Side-chain substitutions in a minibinder against a fibrillin domain protein

A lone tryptophan lay among the largely hydrophobic strands of the binding site on the target, a plastid lipid-associated protein/fibrillin conserved domain-containing protein from Cyanophyceae. The binder was a helical minibinder of 63 residues. All structures and binding changes were computed, not measured.

Target sequence: MTATLEFLDLDKNRPAPGELITQLLALEKSAKKERRVYGFEQLLGQWRLTFITGTKKAQKQAGNVLGKGRYLPGFVTVAIAYSEAPDNDPTAEWQKGTVLNSVKFGLLNLAVSGAIKFQAQKRLLAFDFTHITVKLGGIQLYDGDMRGGDEAAAKFHATPIGKLPFFSYFYVAEKAIAARGKGGGVALWTKLD

Starting binder: DDEEEEILEAALEVIAAILDPKARTPRSRRAFRIVFPQYFAAGEDDDEAAEDLLRRLEEARRR

Here is the predicted structure of the unmutated complex.
Amino acid sequence: MTATLEFLDLDKNRPAPGELITQLLALEKSAKKERRVYGFEQLLGQWRLTFITGTKKAQKQAGNVLGKGRYLPGFVTVAIAYSEAPDNDPTAEWQKGTVLNSVKFGLLNLAVSGAIKFQAQKRLLAFDFTHITVKLGGIQLYDGDMRGGDEAAAKFHATPIGKLPFFSYFYVAEKAIAARGKGGGVALWTKLD
Amino acid sequence: DDEEEEILEAALEVIAAILDPKARTPRSRRAFRIVFPQYFAAGEDDDEAAEDLLRRLEEARRR
């Protein structure tokens, strides 16, 4: 039996931040105890960032072990989208894909993208950003490679996980995913249709 | 409200840093953390991650 997140409609009946953190920590503990494994295909698609806590560094500076989390406000959409690479080998230890990290605020649309790799046994997803776009009201203000375009992508796949930013996903369901970041913070995303 | 204004100001600072590396300021790092919070949750050192991202943007300049 898999523990599930007890949130119903985050627009109407969302839990207080402390209550949500308690549930997320319980889900993380349960996933580790049960040695849960998630398939790469379950992470594919678009996810809106709904709730996030501070990092270990921010928490130490504030004198807390785990900082107070917050819900993202409705006037901004922060999202992460995962796609499979065309040459992905589903039997490989590390599966390959791409990430799009986007922020929409009014007419502003900011996005960064790059490669990802995912290891199902440890539920680790690492990423790097090699491309950025900026749009205002549909007008493209910038669209270009970040340093290392193709070189950075090749280097990324050869780079050990400990030298990369990553999420450890401890809850993956049809409508929500949750992870602990390398920096120690916890994040919750909900599915975008 | 104050939160909406803060996010707007951070977004404009990020856009300025992207469009013109010479417009980058010490506040650019904080602005990136406000605008891309999930990226910084994934790293070990917010300050170094912000500096790496800004350096990449500066080097990606086409001119």

Each mutant was made from the baseline, meaning the best binder so far.

Mutant 1. G43M was expected to bind more tightly than the starting design. The loop glycine had offered only a backbone hydrogen bond to the target's G183. Methionine kept it and also rested against the target's P165, a nonpolar contact that probably explained the gain. This became the baseline.

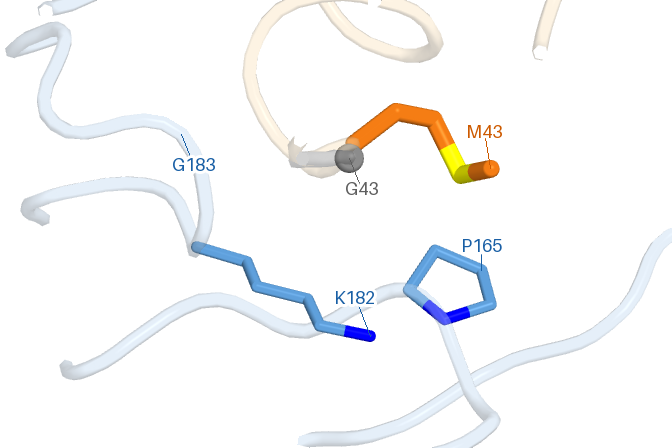
G43M beside target P165, K182 and G183, with the old residue gray, the new one orange and the target's residues blue. Dashes in these pictures mark polar contacts in a single prediction; a bond that most other predictions lack is treated as absent in the text.

Mutant 2. Given L8N+M43L, predicted binding dropped. Asparagine in helix 1 still met the target's F105, and leucine kept methionine's contacts, but the binder's I15 lost the target's L110. A polar amide may have suited F105 poorly, although neither substitution was tested alone. Both were discarded.

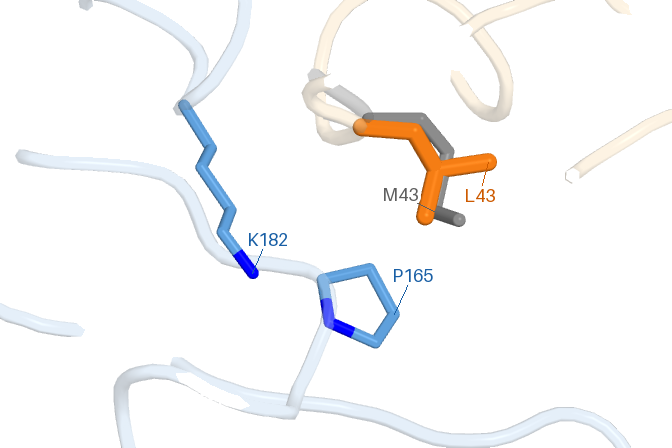
M43L beside target P165 and K182.

Mutant 3. After L57I, modelled affinity matched the baseline, which was retained. In helix 4, leucine had touched the target's I132 and M146, whereas isoleucine reached only M146. The I132 contact from this position therefore seemed dispensable.

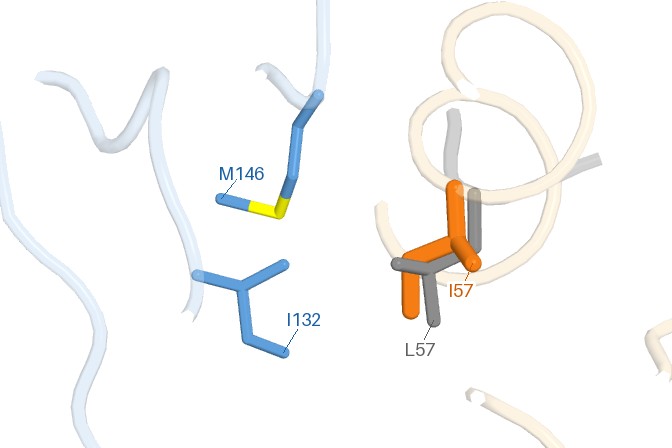
L57I with target I132 and M146.

Mutant 4. With E3F, the complex was predicted to be less stable. Near the start of helix 1, glutamate had lain against the target's P73 and F75. Phenylalanine left F75 and reached V65, L66 and R70, while the binder's E4 and I7 lost the target's F105, and I15 lost L110. The ring may have gained its new partners at the expense of the helix's fit, and it was not kept.

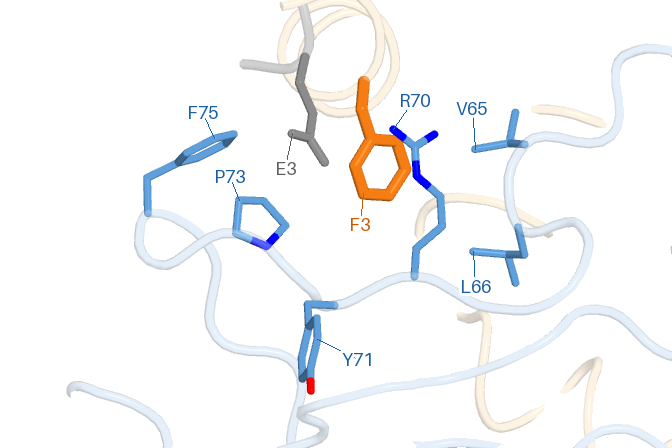
E3F among target V65, L66, R70, P73 and F75.

Mutant 5. According to the model, A42M+D45E+D52E+R61D decreased binding, so the baseline stood. A42 in helix 3 had nestled among the target's F127, P165, F166 and F167. Methionine lost both the packing and the backbone hydrogen bond with F166, perhaps through crowding. E45 preserved a salt bridge to the target's K57, but E52 lost one to R147, and D61 only grazed Y142, where arginine had packed. Any of these losses could have contributed.

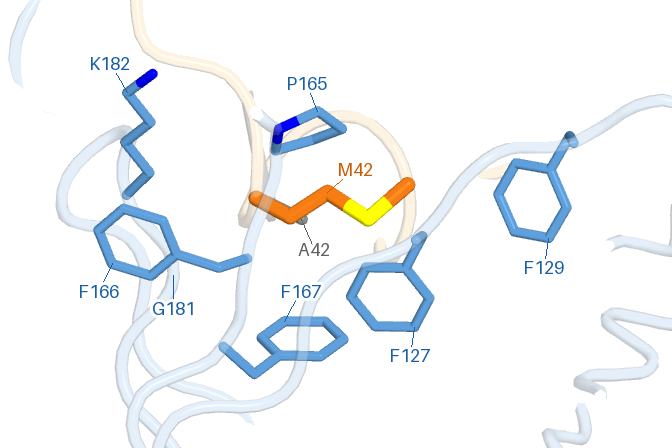
A42M among target F127, P165, F166 and F167.

Mutant 6. A41L+M43V was expected to bind far more tightly than the baseline. Alanine in helix 3 had scarcely reached the target. Leucine settled against its I52, F167, G185, V186 and A187 and formed backbone hydrogen bonds with K182 and G183. Valine preserved methionine's contacts, and the binder's Y39 gained the target's P165. Filling a hydrophobic hollow was the likeliest explanation, though the two substitutions were not separated. Both were carried forward.

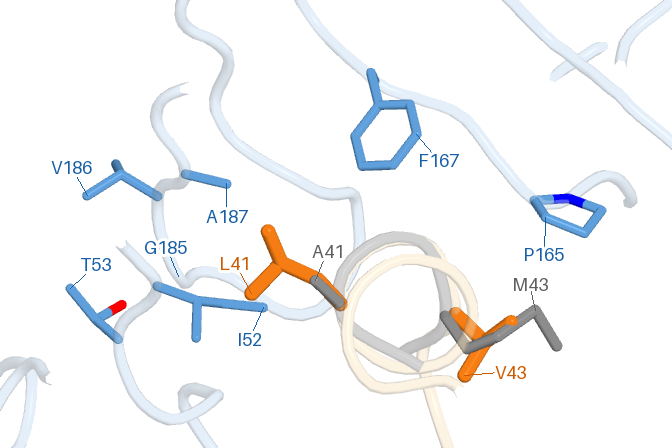
A41L+M43V with target I52, P165, F167, G185, V186 and A187.

Mutant 7. Given I7V+A17V+D47E+A60S, computed binding rose. Serine in helix 4 stayed against the target's M146 and added a hydrogen bond to the D145 backbone. V7 still touched the target's F75 and F105, position 17 had no lasting contact before or after, and E47 gave up a salt bridge to the target's K57. No single substitution could be credited, and all four entered the baseline.

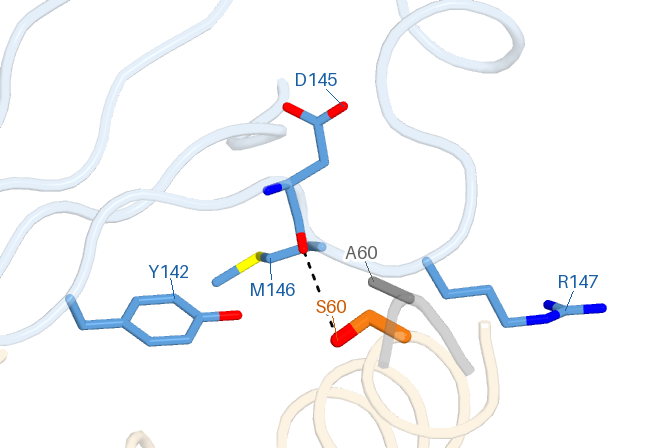
A60S near target Y142, D145, M146 and R147.

Mutant 8. After I15V, predicted affinity was on a par with the baseline, which stayed in place. The shorter side chain in helix 1 lost the target's L110 but held L108 and V134, apparently enough for this hydrophobic patch.

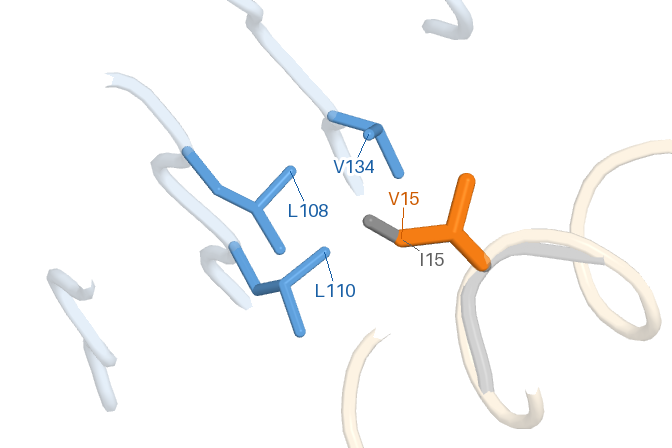
I15V with target L108, L110 and V134.

Mutant 9. With R29A+D46E, the modelled complex was about as stable as before. Position 29 in helix 2 had no persistent target partner in either form. In helix 4, the longer glutamate turned a glancing approach to the target's T55 into packing and a hydrogen bond, while the binder's L41 lost its backbone bond to the target's K182. These changes may have cancelled, and the pair was not adopted.

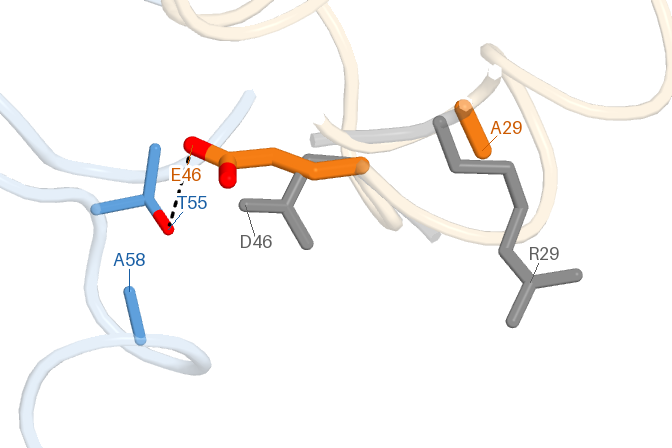
R29A+D46E, shown with target T55 and A58.

Mutant 10. In the model, I18V left binding essentially unaffected and was set aside. Valine in helix 1 reached the same target residues as isoleucine, I132, V134 and Y142, so the missing methyl group seemed to matter little.

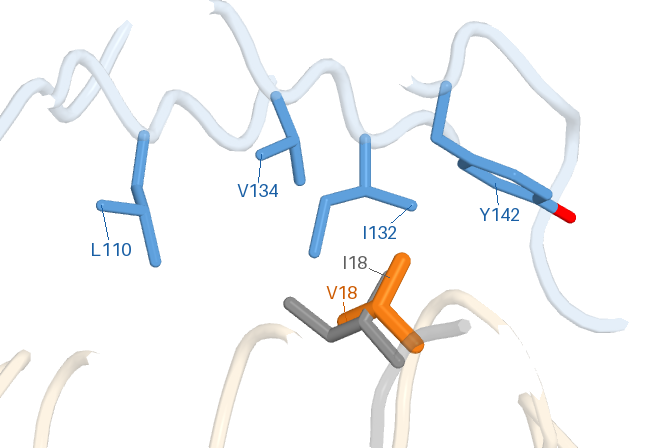
I18V with target L110, I132, V134 and Y142.

Mutant 11. I18V+F32L+D46P+S60A was expected to bind about as tightly as the baseline and did not replace it. V18 again kept its partners, position 32 remained without a steady contact, and P46 only skimmed the target. Restoring alanine at 60 removed the hydrogen bond to the target's D145, which cautioned against attributing the gain in mutant 7 to that bond alone.

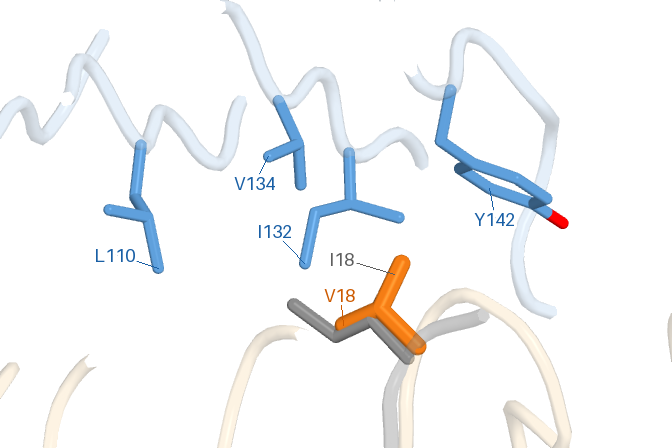
I18V beside target L110, I132, V134 and Y142.

Mutant 12. Given E3D, predicted binding stayed level, and the baseline was unchanged. The shorter aspartate lost the target's P73 but, unlike phenylalanine, held F75 and left the other helix 1 contacts intact, which may explain why it was tolerated.

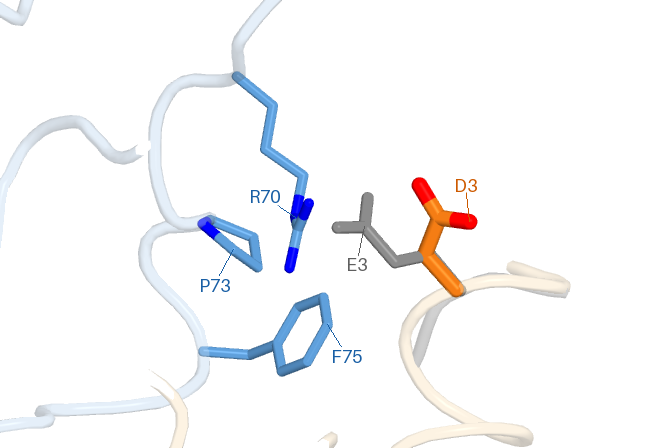
E3D near target R70, P73 and F75.

Mutant 13. After E4Y+Q38F+V43Q+R61M, computed affinity was much the same. Q38 in helix 3 had hydrogen-bonded to the target's N101, the A79 backbone and the site's tryptophan, W189. Phenylalanine exchanged those bonds for broader packing that included F127, F129, F167 and W189, plausibly an even trade. The other substituted positions kept their contacts, although the binder's L41 lost its backbone bonds. Nothing was carried forward.

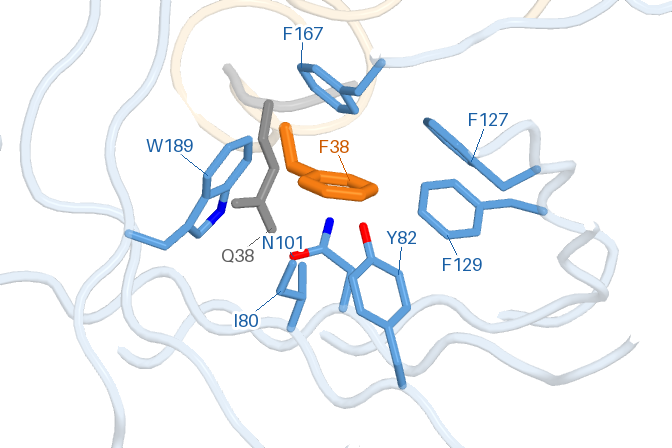
Q38F among target I80, N101, F127, F129, F167 and W189.

Mutant 14. With E4D+L19Y+Y39L+L41F, the predicted complex was less stable, and the set was discarded. D4 lost the target's F105, and Y19 traded packing against the target's L141 and Y142 for a hydrogen bond to the L141 backbone. L39 kept the target's F129 but lost F127 and P165. F41 occupied leucine's hollow without its backbone bonds. Mutant 13 had shed those bonds at no net cost, so thinner packing elsewhere or the ring's bulk seemed likelier causes.

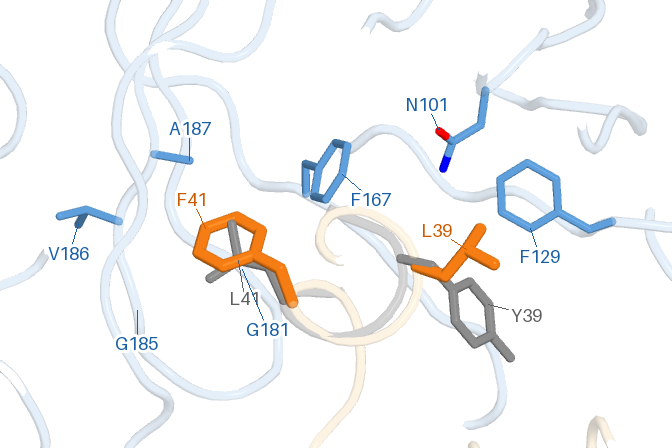
Y39L+L41F with target F129, F167, G181, G185, V186 and A187.

Mutant 15. According to the model, A11V+A42N decreased binding and was not kept. Valine in helix 1 made firmer contact with the target's L108, and asparagine retained alanine's partners, but the binder's Y39 and V43 both lost the target's P165. A larger, polar residue at 42 may have fitted poorly among the aromatic rings, though an effect of V11 could not be excluded.

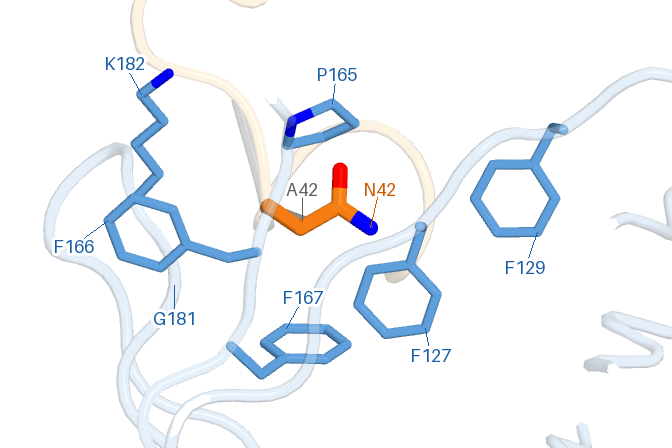
A42N among target F127, P165, F166 and F167.

Mutant 16. L8R+Q38L+L53F+E59K was expected to bind about as tightly as the baseline, which stood. Leucine at 38 gave up glutamine's hydrogen bonds and lay against the target's L49, V78, I80, F167 and W189, again suggesting that nonpolar contact could compensate. R8 still met the target's F105, perhaps through its long aliphatic stem. F53 stayed on the target's M146, and K59 lost a salt bridge to its R147, possibly offset by new hydrogen bonds near the binder's C terminus.

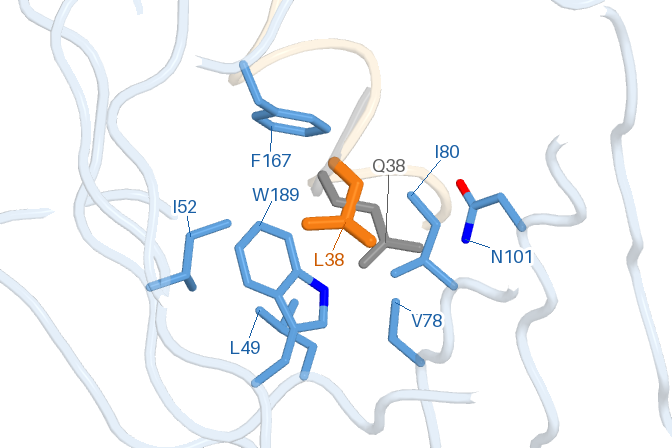
Q38L among target L49, V78, I80, N101, F167 and W189.

The best design overall was mutant 7, which carried I7V+A17V+A41L+G43V+D47E+A60S relative to the start and was predicted to bind far more tightly, with a confidently modelled interface.

Final binder: DDEEEEVLEAALEVIAVILDPKARTPRSRRAFRIVFPQYFLAVEDDEEAAEDLLRRLEESRRR

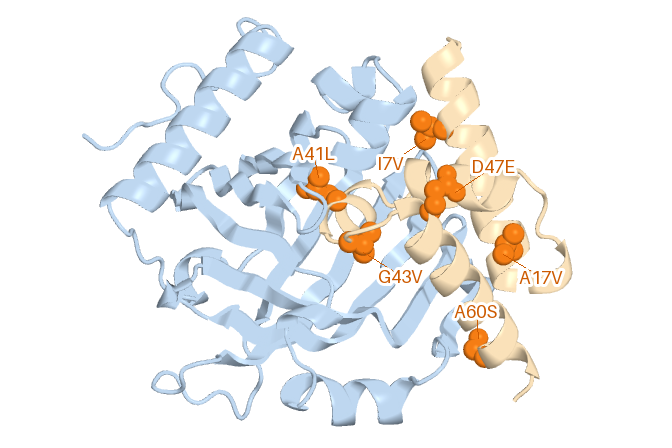
The final complex, with the target pale blue, the binder pale orange and side chains that differ from the start as orange spheres.

The predictions favored a binder anchored by helix 3 and the following loop. The largest gain came with leucine at 41, in the hollow by the target's I52 and F167, together with valine at 43, where a side chain reaching the target's P165 appeared better than glycine. The best design kept a small alanine at 42 and an aromatic tyrosine at 39, against the target's F127 and F129. Position 38, beside the target's W189, accepted hydrogen-bonding glutamine or, in combined mutants, a hydrophobic residue.

Around this anchor, the favored design placed aliphatic side chains at 7, 8, 15, 18 and 19 along the target's hydrophobic surface, with valine sufficient at 7, 15 or 18. Helix 4 covered the target's M146 and paired the binder's R56 with the target's D128, while the salt bridges from binder positions 47 and 59 seemed expendable. The predictions disfavored phenylalanine at 3. Less certainly, because they came with other substitutions, they also disfavored larger residues at 42, asparagine at 8, tyrosine at 19, leucine at 39 and phenylalanine at 41.